Side-chain substitutions in a minibinder against an HTH gntR-type domain-containing protein

Target sequence: MSEQISKPNVSPLNEQVKELLQQRIQSGEYPALSQLPSENELSELFSVSRITIRQALHKLSLEGLIFKVHGKGTFVSKPKAYQNITQLQGFAEAMSSTGHHILNEVLSIDFIEAPLKVASKLKLAVRSQVTEIKRVRLLNNEPVSYELTYLPQEIGLKLLEKQVDLRISDIFTVIEKELDIPLGYADLNIDAIQADDELAQLLSLDINTPILRVERLTHDANKHPIDYEYLYFSGESFQYQLRIFR

Starting binder: MSLEEYKKLWKILRKQYKALQKILREVEREYGRDSEEAKTIRKIMKALLKAMRAVWRAMKKLSQ

Folding the sequences together gives this model.
Amino acid sequence: MSEQISKPNVSPLNEQVKELLQQRIQSGEYPALSQLPSENELSELFSVSRITIRQALHKLSLEGLIFKVHGKGTFVSKPKAYQNITQLQGFAEAMSSTGHHILNEVLSIDFIEAPLKVASKLKLAVRSQVTEIKRVRLLNNEPVSYELTYLPQEIGLKLLEKQVDLRISDIFTVIEKELDIPLGYADLNIDAIQADDELAQLLSLDINTPILRVERLTHDANKHPIDYEYLYFSGESFQYQLRIFR
Amino acid sequence: MSLEEYKKLWKILRKQYKALQKILREVEREYGRDSEEAKTIRKIMKALLKAMRAVWRAMKKLSQ
């Protein structure tokens, strides 16, 4: 039986088709690595033009949800959430451009003597104070990452004084827009670890679940370190993506 | 004031900030995030952060 697509006042047909196909992929109606119906079959199923189907499939392909095999057809990608890291962006900033809903659970905000490694990375004197912020990142109401943020004390105090809602704000956005500090670049070290008891509990995972651990040191436009973070993502449900050119 | 006296004040203010965070969570749970009660606690916390920044800057100046 064909599916009906309406023309609502606010979204184009190709976007409506994309959303319906995405829902079927996410629900498992189209399982990972299975072949989608052809463009002609989808055109008939949704009662839309083949051009509309191509536009929808192109969007899904750009988002990594499907891929084409020449001569064989279109297939469902393995379904993980992802963040494109080609440019320096906060998690919520990156996810909002793809239509995902992001919230953060703020676990704690503390002012501590910097651990030796943190002081070294931020180029602070030994025994300097830092602001420590712990958050769990939620994607579509499911925990996706744990974020441990260290800020130089002056920056942390200024950021907190702005009273921005850290449940919905990226720290990068607050630093740039509220504190007027232009960001430059970040250094990332990425490795795999296993979830310990704490990470398993924070991320609703089994102990020893694979974790993508990201150590990120962000510099301002004058190359001064300004934000040192550990990010922990469930490797079962999340991936980084980037396109590399020669 | 001496550097040591400012360090004591910093520790006191830090403890007060942590206590206010706990109070804010309780107020938000009972009265709502956008309640007048929560807004009042946030105003107090903002004033405390301004005081903490002033103390921090004084400590940095005296340690130079």

All structures and effects here come from computer prediction, and real binding may differ.

1. The first candidate is R33Q+K46A; throughout, positions up to 64 are the binder's and higher ones the target's. In the starting design, our baseline, loop residue R33 pairs with D165 beside the like-charged R167, and K46 in helix 2 rests against E161 and Q163. The change is expected to hurt. Q33 hydrogen-bonds to R167 but leaves D165, and the short A46 no longer reaches E161. Either loss could be responsible.

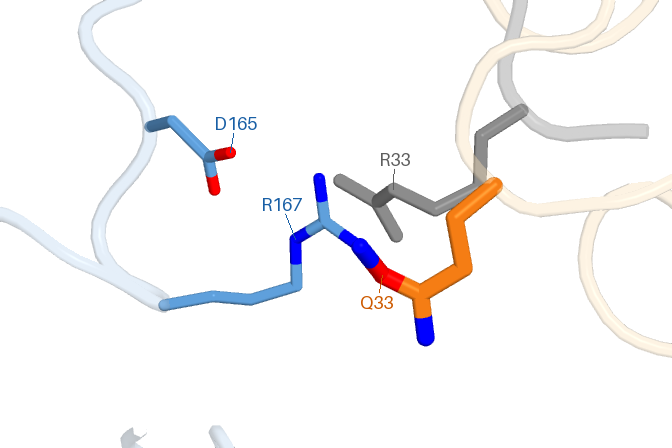
R33Q near D165 and R167, with the old side chain gray, the new one orange and target residues blue. Only one of the repeated predictions is pictured each time, with dashes for its possible hydrogen bonds; the text counts only contacts that most of the models share.

2. Next comes Q21I+R42K+K46N+K50H. Q21 in helix 1 grazes I109; in helix 2, R42 grazes Q163, while K46 and K50 lie against E161. These substitutions are expected to hurt badly. I21 settles on I109, but K42 approaches the positive R167, N46 leaves E161 and H50 hardly reaches it. R53 also loses its salt bridge to E154. Poorer pairing with this acidic helix probably contributes.

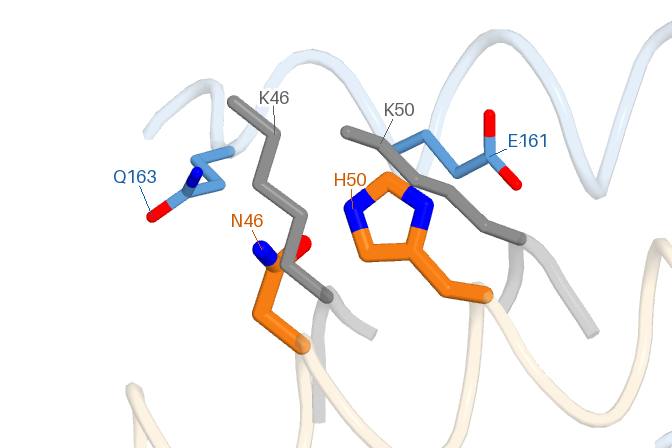
K46N and K50H with target E161 and Q163.

3. Q21R+R33K+R42K+R53H includes helix 2's R53, which bridges E154 and E161 and lies along L157 and K158. A large loss is expected. The binder adopts another pose, with R21 at E154, H53 at I109 and F111, and neither new lysine holding a contact. Removing the arginines at 33 and 53 may have loosened the original arrangement.

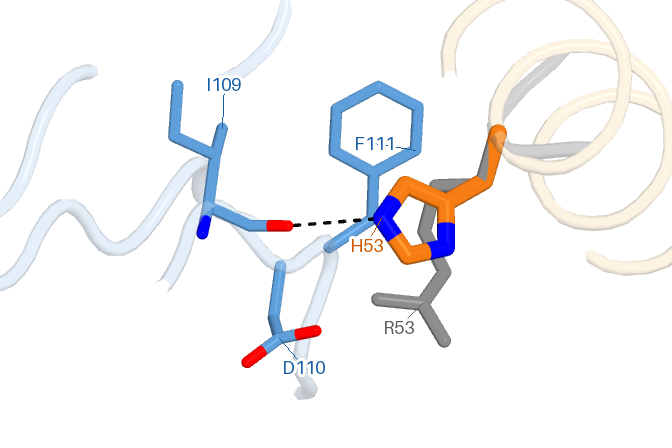
R53H with target I109, D110 and F111, the old binder superposed on the new pose.

4. Q21M+K46L puts hydrophobic residues at the margin of I109 and against E161 and Q163. It is expected to make little difference, so the baseline stays. M21 packs against I109, and L46 keeps the lysine's partners. Position 46 may need reach more than charge, although a gain at one site could mask a loss at the other.

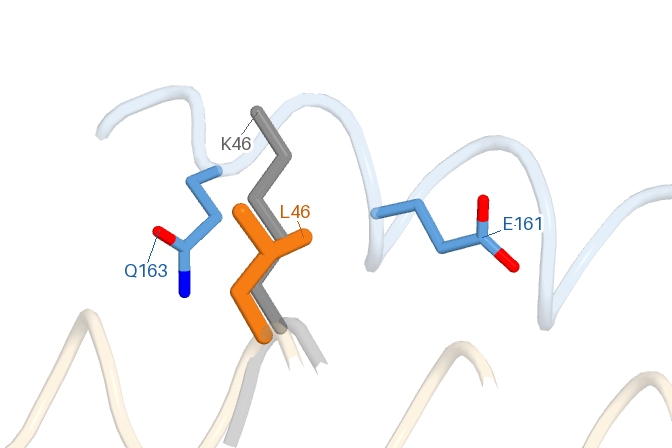
K46L with target E161 and Q163.

5. In Q21R+K50I+M52I+R53Y, the outgoing residues meet I109, E161, F111 and the E154–E161 stretch, respectively. This combination is expected to hurt severely. No reliable pose emerges, so contacts cannot explain the result.

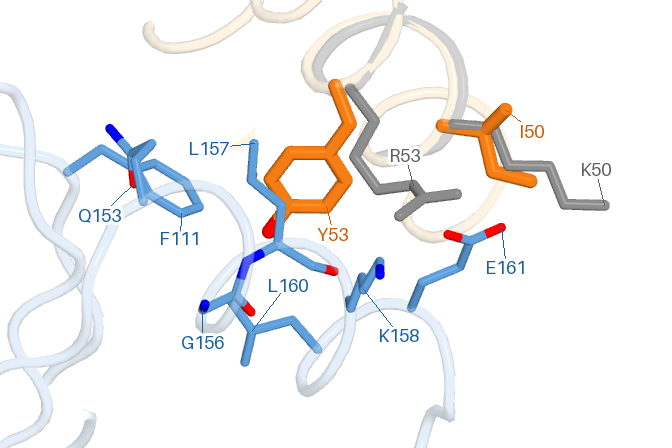
R53Y and K50I near target L157, K158 and E161, the variant superposed on the earlier pose.

6. Consider W10F+K18H+R33Y+L49V. In helix 1, W10 spans F111, Q153 and L157, and K18 pairs with D110. R33 pairs with D165, and L49 in helix 2 covers L160 and E161. The candidate is expected to hurt. H18 and Y33 hydrogen-bond to their aspartates and V49 adds L157, but F10 retains only L157. The smaller ring's reduced coverage is a plausible cause.

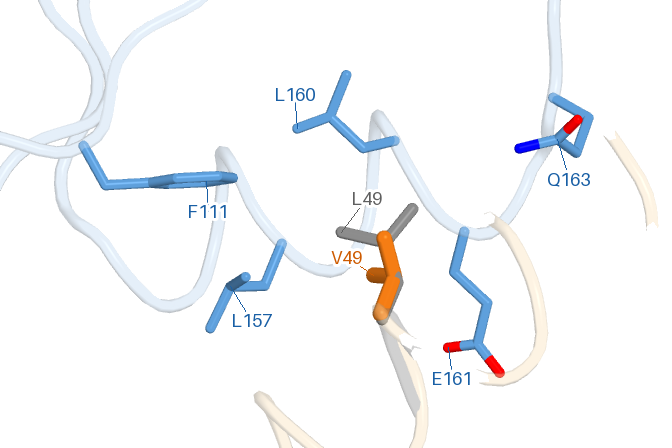
L49V near target L157, L160 and E161.

7. R42V+K46L+K50R+R53E alters the basic face of helix 2, which meets Q163, E161 and E154. It is expected to hurt greatly. R50 gains a salt bridge to E161 and L46 holds its contacts, but V42 has no steady partner, E53 sits near the like-charged E161, and R57 loses E154. Repulsion at 53 is a likely contributor.

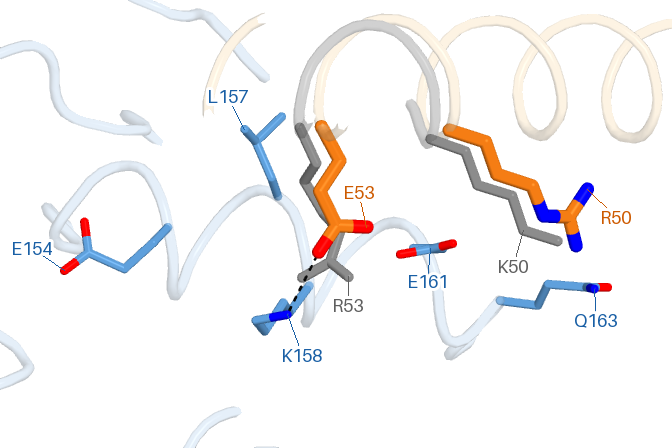
R53E and K50R near target E154, K158 and E161.

8. W10Y+R33V+K46R+L49M changes residues along the interface, from W10 on F111, through L49 on L160 and K46 on E161, to R33 at D165. Expect it to hurt considerably. The binder cannot be placed with confidence, leaving the cause open.

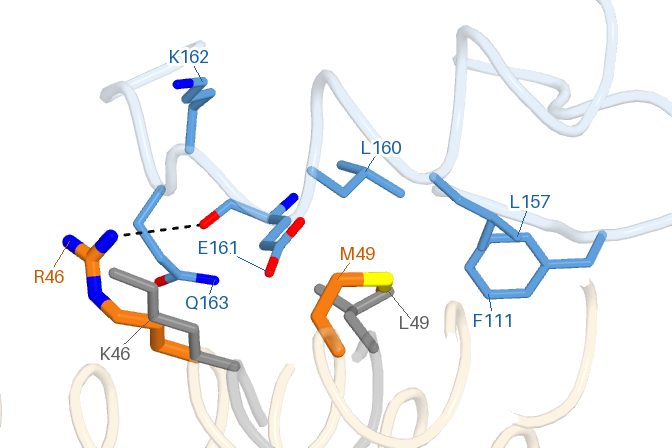
L49M and K46R near target L160, E161 and Q163.

9. W10Y+K18L+L49M+K50L repeats the substitutions at 10 and 49 and replaces the lysines that meet D110 and E161. This too is expected to hurt badly, with no dependable pose. Sharing W10Y and L49M with candidate 8 makes them suspects, but neither is tested alone.

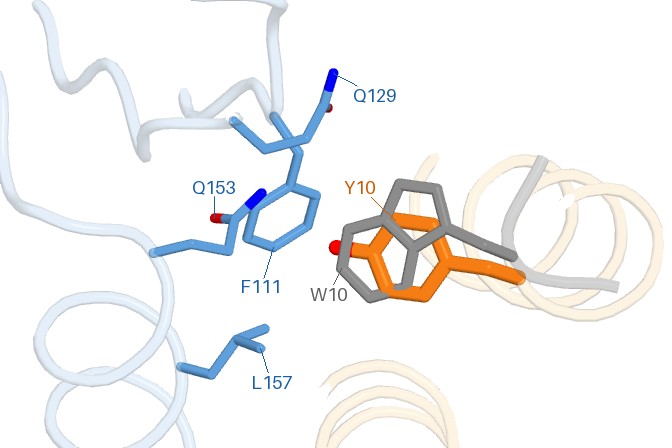
W10Y near target F111, Q153 and L157, the variant superposed on the earlier pose.

10. Q21E+K46E introduces acids where Q21 skims I109 and K46 contacts E161 and Q163. The pair is expected to hurt substantially. E21 remains marginal, and E46 all but withdraws from its partners. Since leucine at 46 appears tolerated, repulsion from E161 is a reasonable inference.

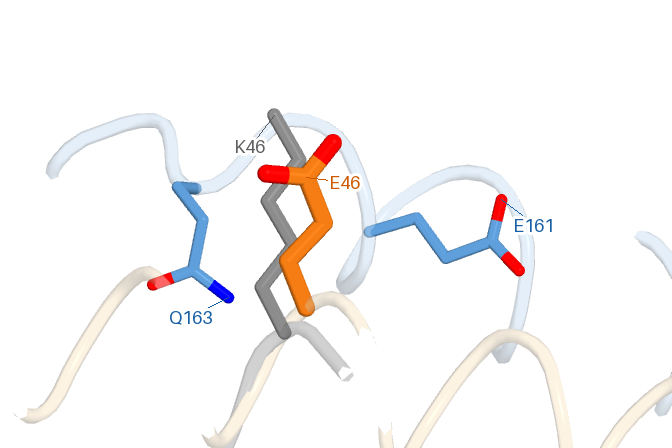
K46E with target E161 and Q163.

11. L49R+R53H replaces the leucine on L160 and the arginine between E154 and E161. A heavy loss is expected, and the pose is uncertain. A charge might suit the partly hydrophobic site at 49 poorly, but R53H also appears in candidate 3, so the blame cannot be assigned.

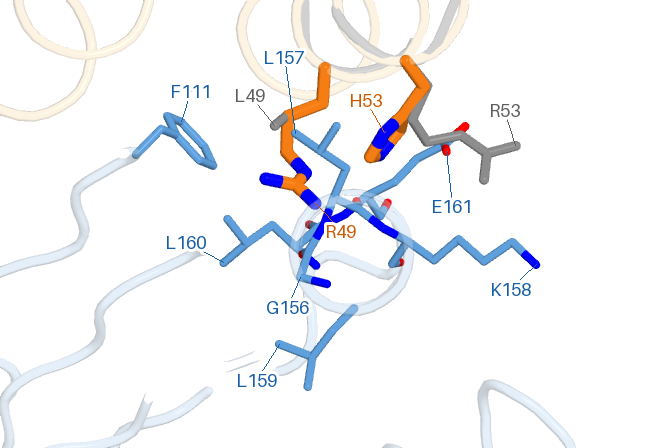
L49R and R53H near target L157, L160 and E161, the variant superposed on the earlier pose.

12. Y17E+K46R exchanges a helix 1 ring lying on F111 and the lysine at E161 and Q163. It is expected to hurt a great deal. E17 finds no stable partner, R46 keeps only Q163, and R14 loses its hydrogen bond to the F111 backbone. An acid is probably a poor replacement for aromatic packing here.

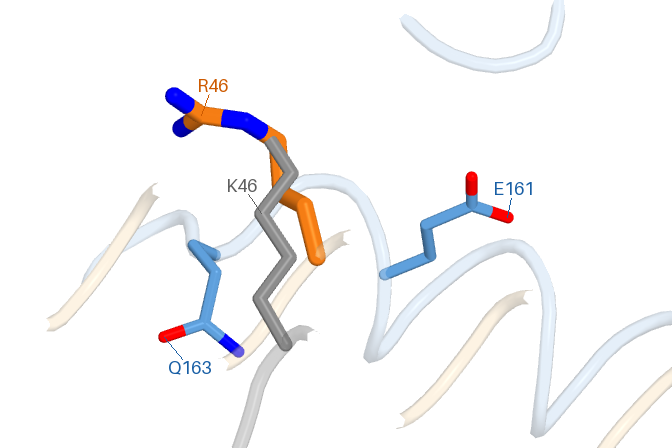
K46R with target E161 and Q163.

13. Y17I+L49I places isoleucines where Y17 meets F111 and L49 meets L160 and E161. These are expected to hurt. Both keep their partners, and although R14 loses its bond to Q129, that also happens in the neutral candidate 4. The contacts offer little explanation; branching near the backbone may fit these helical sites less well.

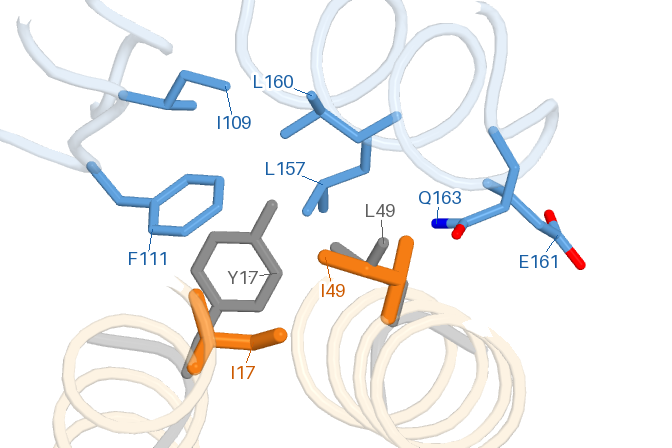
L49I and Y17I near target F111, L160 and E161.

14. R33Y+R53L removes arginines that each combine salt bridging with a positive neighbor: R33 has D165 and R167, while R53 has E154, E161 and K158. The pair is expected to help, and becomes the baseline. Y33 hydrogen-bonds to D165 and packs against it and R167; L53 rests on E154 and L157. Both plausibly preserve packing while relieving repulsion, so the salt bridges seem dispensable given suitable replacements. Neither substitution earns the credit alone.

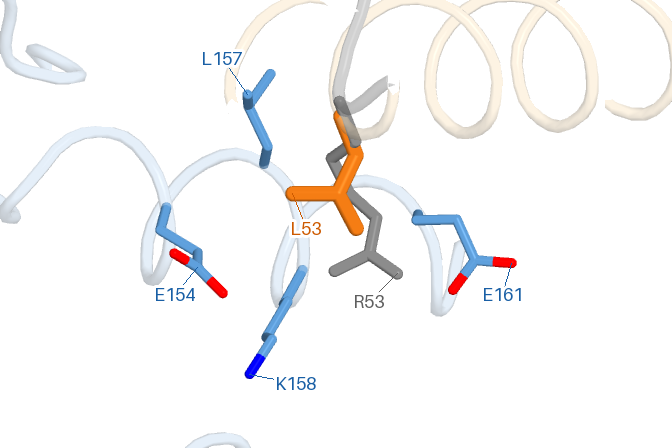
R53L with target E154, L157, K158 and E161.

15. Q21F+M52L starts from this baseline, where Q21 hydrogen-bonds to the I109 backbone and M52 lies on F111. The change is expected to hurt. The pose shifts, leaving F21 without a steady contact and L52 on L157. Losing either the backbone bond or the methionine's reach to F111 could explain the shift.

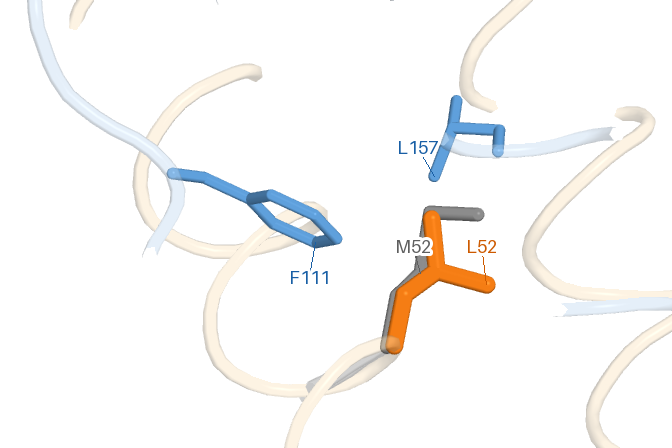
M52L with target F111 and L157, the old binder superposed on the new pose.

16. Y17F+K18Q+Q21F+R25K remodels helix 1, where Y17 meets F111, K18 pairs with D110, Q21 bonds to I109 and R25 has no regular partner. It is expected to help, and all four substitutions join the baseline. F17 covers I109 and F111, and F21 lies along V106 through I109. Q18 hydrogen-bonds to D110 and the I109 backbone, K25 bonds to the V106 backbone, and R14 gains a salt bridge to D110. Rings covering the strand, with polar groups satisfying its backbone, probably act together. Evidently Q21F depends on its context, and Q18 may take over Q21's former role.

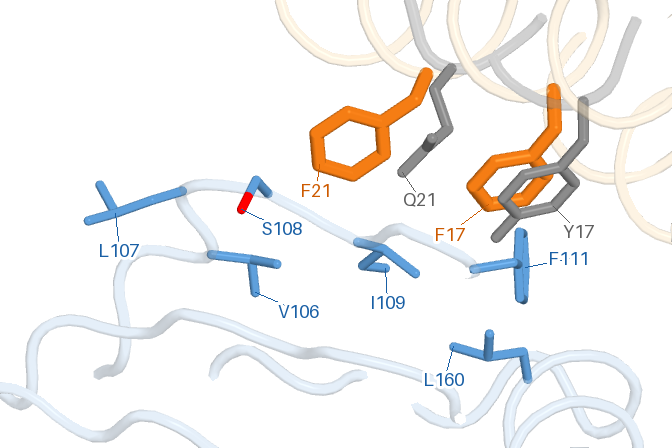
Q21F and Y17F along target V106 to I109 and F111.

17. F17I+K50Q changes the ring on I109 and F111 and the lysine against E161. It is expected to hurt sharply, and the baseline stands. Q50 hydrogen-bonds to E161, but I17 keeps only F111. W10 also leaves F111, Q18 loses the I109 backbone, and R14 loses D110. Together with candidates 12 and 13, this suggests that a ring at 17 helps seat helix 1, though K50Q may share the cost.

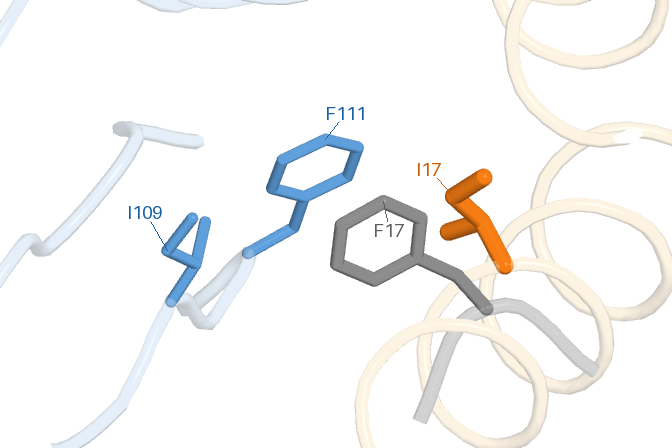
F17I with target I109 and F111.

The best design is candidate 16, carrying Y17F+K18Q+Q21F+R25K+R33Y+R53L. Its interface is predicted with confidence, and it is expected to bind far better than the start.

Final binder: MSLEEYKKLWKILRKQFQALFKILKEVEREYGYDSEEAKTIRKIMKALLKAMLAVWRAMKKLSQ

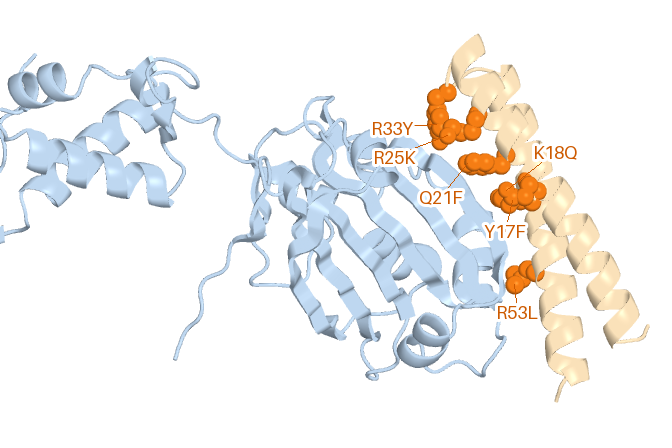
The final complex, with the target pale blue, the binder pale orange and side chains that differ from the start as orange spheres.

What does this target want? Along its V106–F111 strand, the predictions favor aromatic residues at binder positions 10, 17 and 21, with M52 also reaching F111. Polar side chains at 14, 18 and 25 supply hydrogen bonds to the strand's backbone, and R14 and Q18 engage D110. Against the target's Q153–E161 helix, they favor hydrophobic packing from L49, L53 and W56, bordered by long side chains: K46 and K50 at E161, and R57 at E154. Leucine also seems acceptable at 46. At D165 and R167, the favored design offers Y33, a neutral ring that can both pack and hydrogen-bond.

The predictions disfavor designs with acids at 17, 46 or 53, smaller rings at 10, isoleucine at 17, or replacements for L49 or M52. Every candidate changes several residues at once, so these preferences for individual positions remain inferences.